User: How can a binder cover exposed hydrophobic side chains while satisfying the amides and charges around them? That is the problem at this site on a phage tail assembly protein from Arcobacteraceae.

Target: MSNTVKLKAKLDDVIIELEGELKVGGKPVSKIIMRQPLIKDIKLVNHIEDEIENNATLIANLTGHTVEEIESLPTHIFEALIEGLQSFQSSKEVMS

Starting binder: QEELIEEARRVLEEARGGENDLLEALFDFIERNIPDEEIGDRMEVDVYLAYKAFRREYRRNEGFFRRNGLSEGDVLAEFLVDRLADFLRDFLS

Predicted structure:
Amino acid sequence: MSNTVKLKAKLDDVIIELEGELKVGGKPVSKIIMRQPLIKDIKLVNHIEDEIENNATLIANLTGHTVEEIESLPTHIFEALIEGLQSFQSSKEVMS
Amino acid sequence: QEELIEEARRVLEEARGGENDLLEALFDFIERNIPDEEIGDRMEVDVYLAYKAFRREYRRNEGFFRRNGLSEGDVLAEFLVDRLADFLRDFLS
């Protein structure tokens, strides 16, 4: 058996289930789905020094919402999305 | 591989100017030294996410670090090297 290390090609989306009738952009939204970031997503935002603006812009690109929509979310939902970003830190699959 | 990790440490120690300078130096290092583009890209994404996590934790503990004479840049550089080292050891073991 080779000593090859394989990286998982795609990580699962982060899904934030929303309670009640939260509206995003004037539309009722029951969940926010955030895909895995790619290096090109990061390179679009890595020049942004303000941490809130940086996170909101990256999340907007990954969820398909606008920055204004993301910045208008209740704080606890915005924090959950930031924690979701951290969950994309690499998990290595090792062949045994 | 320990030689590659030590070179990364030296590159980051020479990169002074701010957090963006450290990240740029590390991305450049990865692109020059990791030939597999897919693996290199995954390392860069992982390092950036670790950097964001670091900023959150540093801010929560800023008083402690400053009282102990540990600048944000020095703590960040060591954190990023350790993260890269962990990735390389797992990748190459």
């Amino acid at each position: 058996m080779s000593n090859t290390v394989k990286l998982k090609a795609k990580l699962d989306d982060v899904i934030i289930e929303l309670e009640g009738e939260l509206k995003v952009g004037g539309k009722p939204v029951s969940k926010i789905i955030m895909r895995q970031p790619l290096i090109k997503d990061i390179k679009l935002v890595n020049h942004i020094e303000d941490e809130i603006e940086n996170n909101a812009t990256l999340i907007a690109n990954l969820t398909g919402h606008t920055v204004e929509e993301i910045e208008s979310l209740p704080t606890h939902i915005f924090e959950a999305l930031i924690e979701g970003l951290q969950s994309f830190q690499s998990s290595k699959e090792v062949m045994s | 591989q320990e030689e590659l990790i030590e070179e990364a440490r030296r590159v980051l120690e020479e990169a002074r100017g701010g957090e963006n300078d450290l990240l740029e130096a590390l991305f450049d290092f990865i692109e020059r030294n990791i030939p597999d583009e897919e693996i290199g890209d995954r390392m860069e994404v992982d390092v950036y996410l670790a950097y964001k996590a670091f900023r959150r934790e540093y801010r929560r503990n800023e008083g402690f670090f400053r009282r102990n004479g540990l600048s944000e840049g020095d703590v960040l550089a060591e954190f990023l090297v350790d993260r890269l080292a962990d990735f390389l050891r797992d990748f190459l073991s």

Reply: The binder's third helix lays V45 against target L38 and I39, and L49 against target F88 and Q89, while its arginines meet target glutamates. All structures and effects here come from comparing predictions, not from measurements.

User: What about K52Q+R55L? K52 hydrogen-bonds to target N54 and N55; R55 grazes target E49 and E51.

Reply: Predicted binding is weaker than for the start, with no reliable placement. Losing lysine's hydrogen bonds or positive charge near the glutamates may contribute.

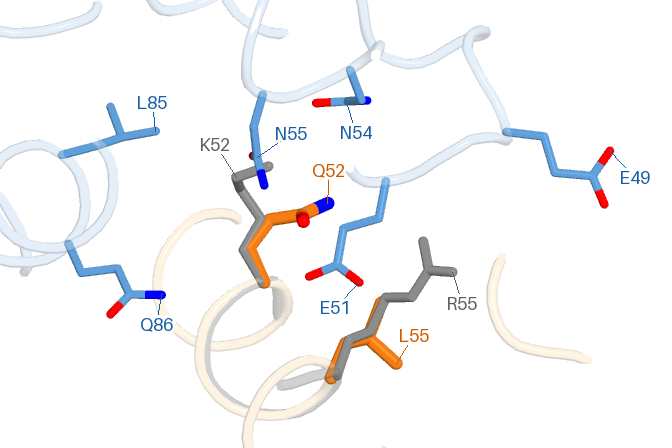
K52Q+R55L near target E51, N54 and N55, with old side chains gray, new ones orange and target residues blue. These views use one predicted model apiece and draw its polar contacts as dashes; the description keeps to bonds found in a majority of the models.

User: F27I+A53D+F91D? F27 brushes target N46, while A53 and F91 rest on target Q86 and V5.

Reply: A large predicted loss, leaving the pose uncertain. Carboxylates may be costly where nonpolar side chains sat.

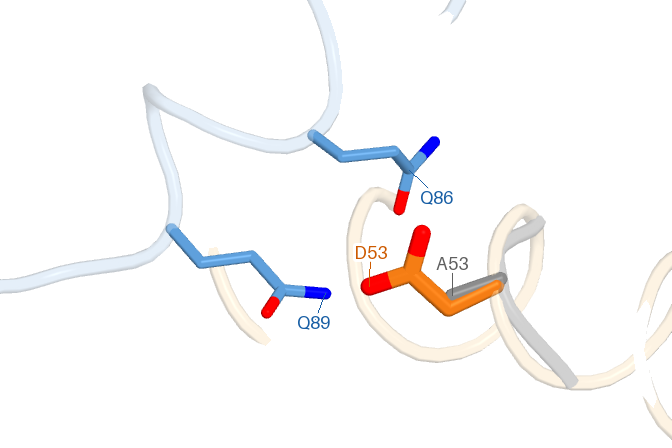
A53D overlaid on the earlier pose, near target Q86 and Q89.

User: A53Q+R56F? A53 meets target Q86; R56 pairs with target E79 and lies against I82.

Reply: The design ranks worse and has no dependable pose. Phenylalanine cannot keep the salt bridge, a plausible cost.

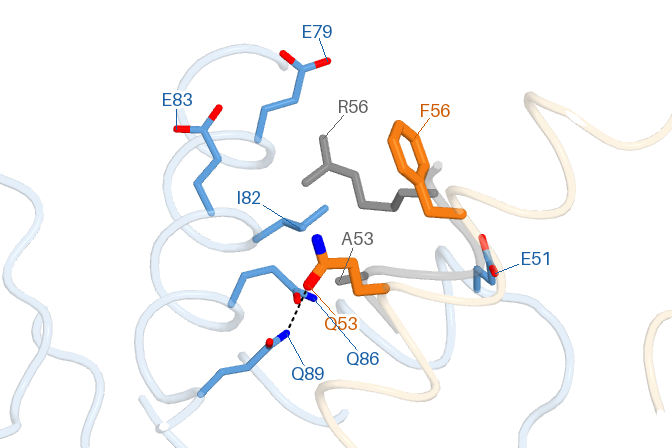
A53Q+R56F near target E79, I82 and Q86.

User: N20V+K52Q+A53Q? N20 skims target N46 and E49; the others contact target N54, N55 and Q86.

Reply: Predicted affinity falls. The new contacts are uncertain, though K52Q is shared with an earlier loss.

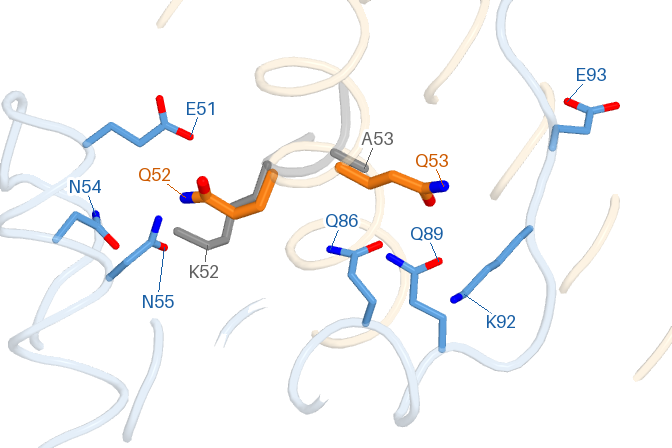
K52Q+A53Q near target N54, N55 and Q86.

User: L23S+R89D? L23 has no lasting target contact, and R89 only grazes target K92.

Reply: Predicted binding is much weaker, without a settled pose. Such sparse contacts do not explain it.

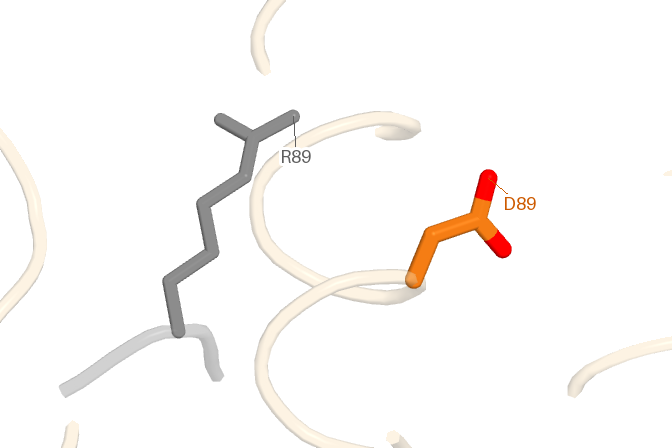
R89D overlaid on the earlier pose, with no target residue close enough to draw.

User: A50G+R55N+F87W? A50 brushes target Q89, R55 skims target E49 and E51, and F87 leans on target L7.

Reply: This ranks worse, with its placement unresolved. Glycine may weaken the helix, or tryptophan may fit poorly.

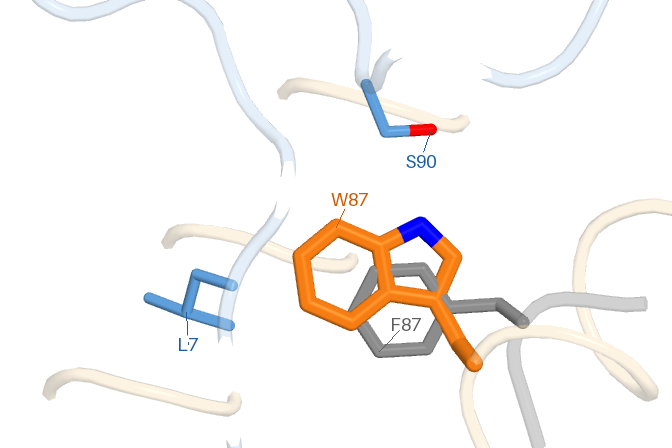
F87W near target L7 and S90.

User: F27L+D90R? F27 lightly touches target N46; D90 forms a salt bridge with target K92.

Reply: Predicted affinity falls sharply. No clear pose emerges, but arginine could repel that lysine.

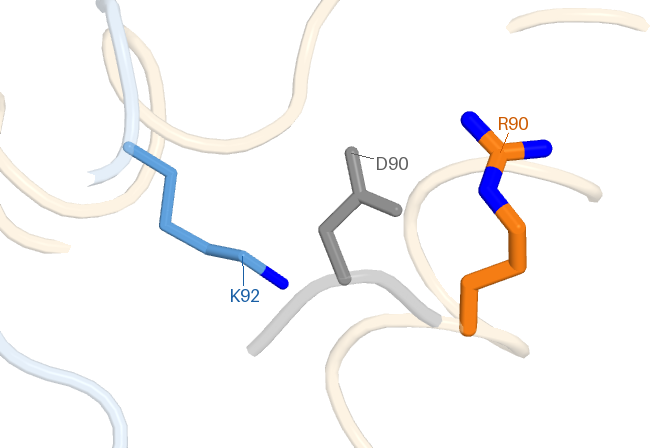
D90R overlaid on the earlier pose, beside target K92.

User: E19S+R83K+D90I? E19 lacks a steady partner, R83 grazes target Q89 and S90, and D90 pairs with target K92.

Reply: A predicted gain, so this replaces the start as the running best. I90 nestles against target V5, L7 and K92, while S19 stays free and K83 brushes target Q89. Hydrophobic packing may outweigh an exposed salt bridge, though no mutation is isolated.

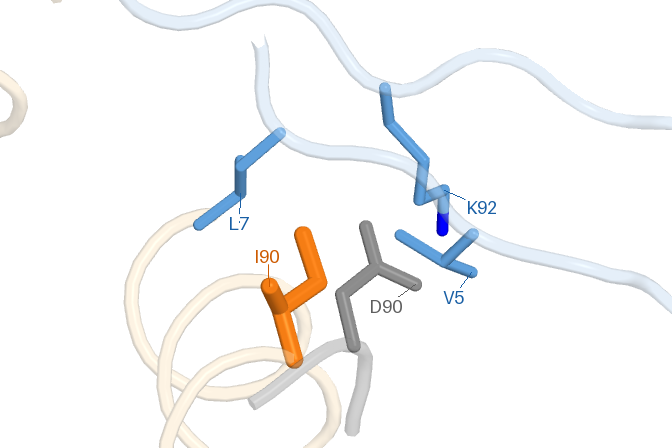
D90I near target V5, L7 and K92, with the old binder overlaid on the new pose.

User: From there, N20D+D41E+K52I? N20 skims target N46 and E49, D41 meets target I39, and K52 bonds to target N54 and N55.

Reply: Predicted binding is essentially unchanged, so the running best stays. E41 still meets target I39, and I52 grazes target residues including L58, I82 and L85. New contacts from binder L49 to target P37 and Q86 may help offset the lost hydrogen bonds.

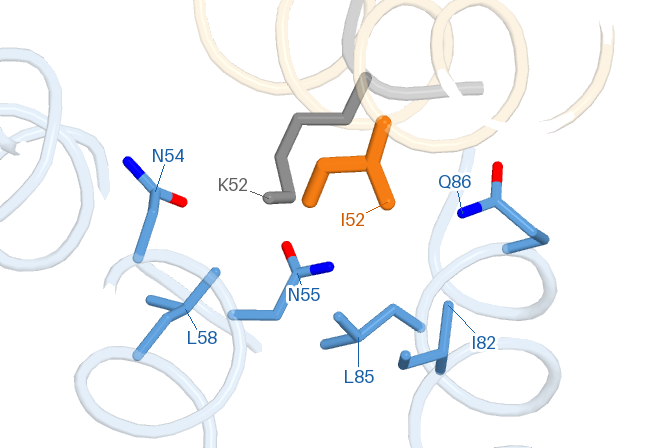
K52I among target N54, N55, L58, I82 and L85.

User: F27I+E31V+I90R? F27 now rests on target I39 and I42, E31 pairs with target K43, and I90 covers target V5, L7 and K92.

Reply: The design ranks far worse and cannot be placed reliably. Disrupted packing and a missing salt bridge could both matter.

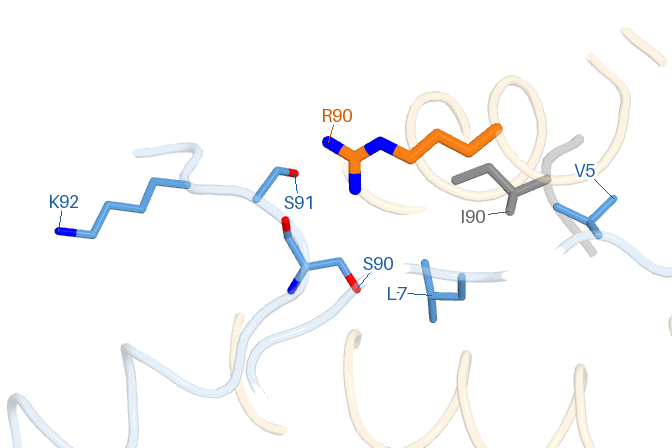
I90R near target V5, L7 and K92.

User: D46P+L49F? D46 hydrogen-bonds to the backbone and side chain of target S90; L49 lies against target F88 and Q89.

Reply: Predicted binding is greatly reduced, and the geometry is uncertain. Proline cannot reproduce those bonds and may distort the helix, while phenylalanine may crowd its neighbours.

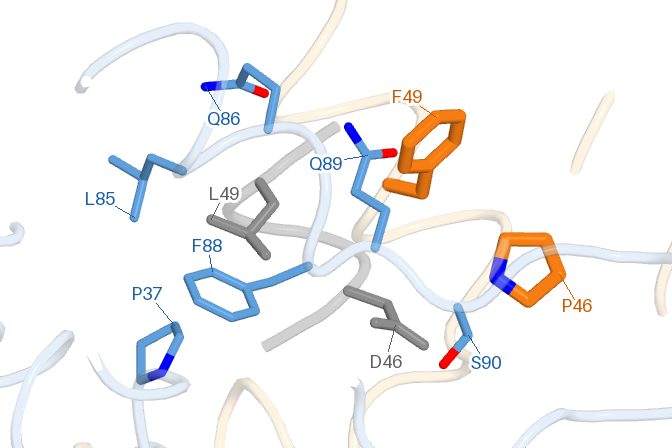
D46P+L49F overlaid on the earlier pose, near target F88, Q89 and S90.

User: N20V+A53Q? N20 grazes target N46 and E49; A53 touches target Q86, with a backbone hydrogen bond.

Reply: Predicted affinity rises, and both mutations carry forward. Q53 keeps those contacts and adds a possibly helpful hydrogen bond to target Q89; V20 has no steady partner. This pair lost earlier alongside K52Q, which casts suspicion on that mutation, although the background also differs.

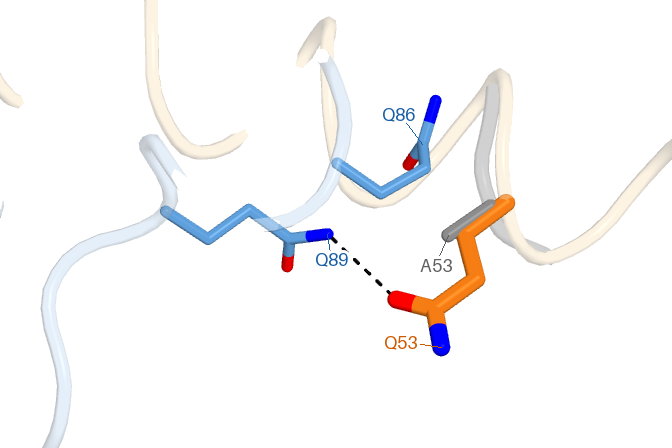
A53Q beside target Q86 and Q89.

User: F27T+A50T+F91V? F27 brushes target I39 and N46, A50 skims target Q89, and F91 sits on target L7.

Reply: The predicted loss is large, with no trustworthy pose. All three replacements are beta-branched, which may destabilize their helices.

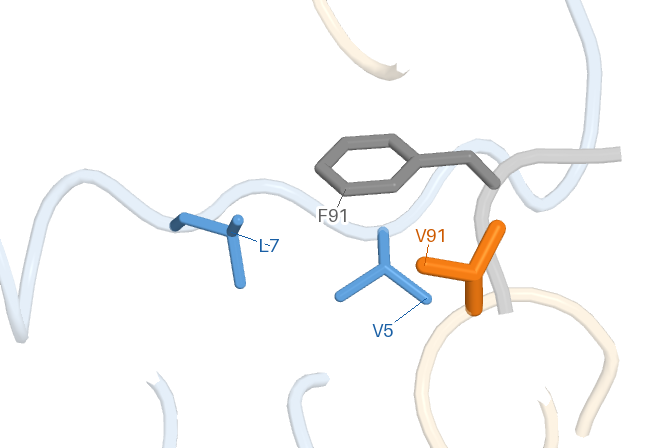
F91V near target V5 and L7.

User: R66E+F91H? R66 makes no regular target contact, while F91 meets target L7.

Reply: This ranks better and becomes the running best. H91 hydrogen-bonds to target S90, and E66 remains free. Binder K83 bonds to target Q89 and binder I90 reaches target S90. These additions may outweigh losing binder E31's bridge to target K43 and bringing binder R89 near target K92.

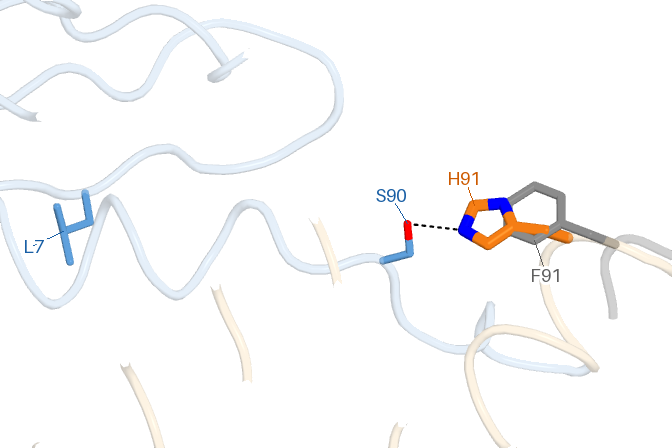
F91H near target L7 and S90.

User: L23S+E44M+F54A? Only E44 has a steady contact, with target I39.

Reply: Predicted binding is stronger, and all three are kept. M44 also lies against target I39, while S23 and A54 stay off the interface. Methionine probably suits that hydrophobic partner better than a carboxylate, though the other mutations could contribute.

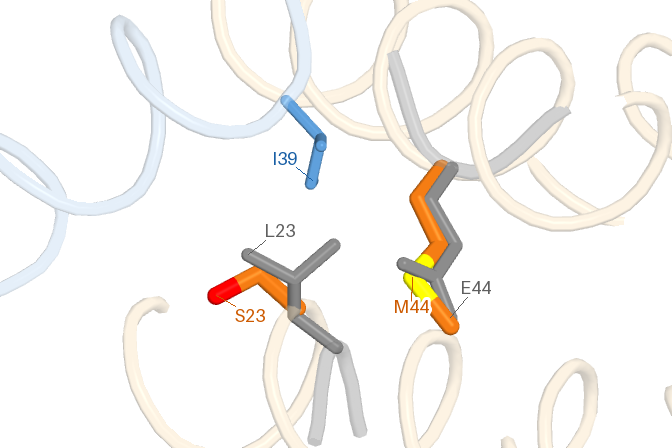
L23S+E44M, with target I39.

User: D46R+R60H? D46 bonds to target S90; R60 skims target E79 and E83.

Reply: Predicted affinity falls steeply. R46 rests on target Q89 without the S90 bonds, H60 has no lasting contact, and binder R56 and R59 lose bridges to target E83 and E51. The short aspartate likely fits this loop better.

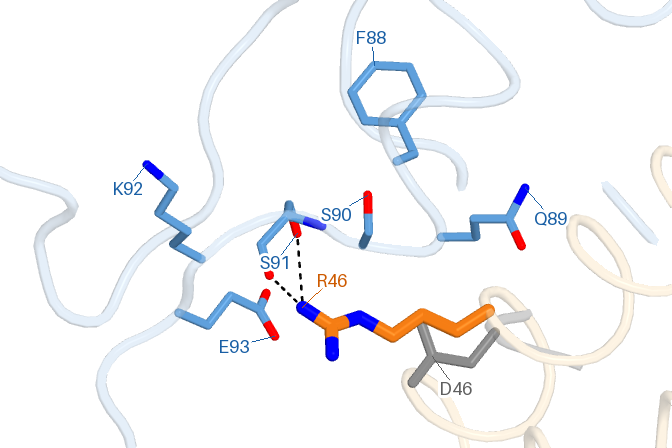
D46R near target Q89, S90 and K92.

User: Y48F+K52Q? Y48 lies against target I42 and N46 and hydrogen-bonds to N54; K52 bonds to target N54 and N55.

Reply: Predicted binding is reduced. F48 retains only target I42, and Q52 merely brushes its neighbours. Losing the bonds to the asparagines is a likely cause.

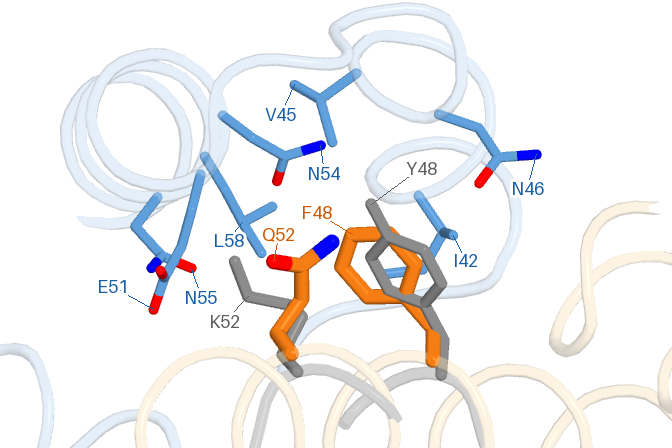
Y48F+K52Q near target I42, N46, N54 and N55.

User: V47A+K52Q+D86E? Only K52 steadily engages the target, at N54 and N55.

Reply: It ranks far worse. Q52 again loses the hydrogen bonds, A47 stays free, and E86 grazes target S90 through K92. Binder R56 also loses its bridge to target E83. These changes may contribute, but do not explain why this loss is larger.

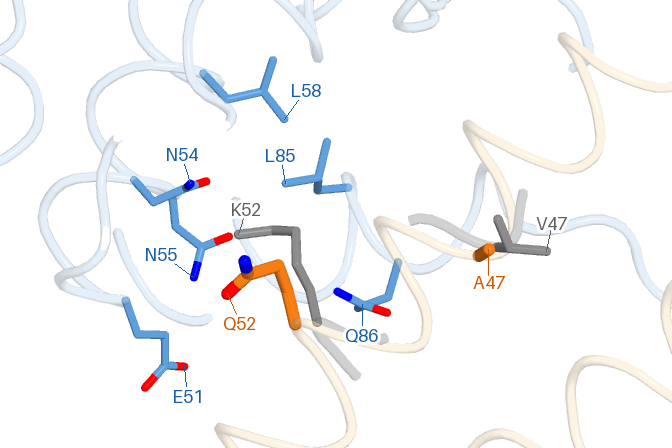
V47A+K52Q, with target E51, N54 and N55.

User: Which design is best overall, and what does this target want?

Reply: The best carries E19S+N20V+L23S+E44M+A53Q+F54A+R66E+R83K+D90I+F91H. It ranks far better than the start and has a confidently predicted interface.

Its sequence: QEELIEEARRVLEEARGGSVDLSEALFDFIERNIPDEEIGDRMMVDVYLAYKQARREYRRNEGFFERNGLSEGDVLAEFLVDKLADFLRIHLS

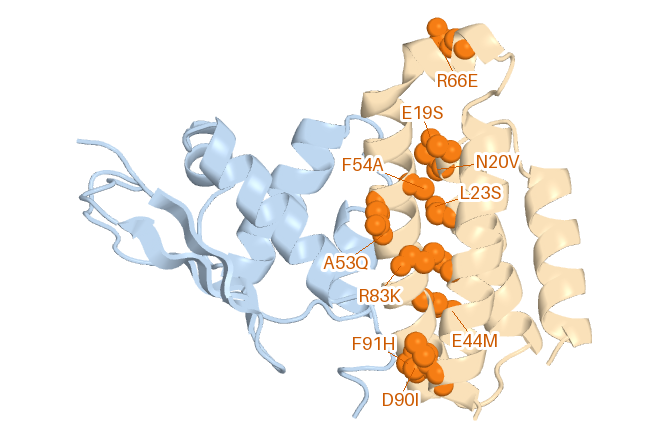
The final complex, with the target pale blue, the binder pale orange and side chains changed from the start as orange spheres.

The predictions favor an interface carried by the binder's third helix. Nonpolar M44 and V45 cover target I39, and binder L49 meets target F88. Around them belong hydrogen-bonding side chains: D46 for target S90, Y48 and K52 for the target asparagines, and Q53 for target Q89. Binder arginines 55, 56 and 59 complement target E51, E79 and E83. On the fourth helix, K83, hydrophobic I90 and polar H91 suit the target loop from Q89 to K92.

They disfavor proline or arginine at binder position 46, arginine at 90, and glutamine at 52, although isoleucine there is tolerated in one combination. Every design replacing binder F27 also ranks far worse. Because the mutations come in groups, each single-position preference remains an inference.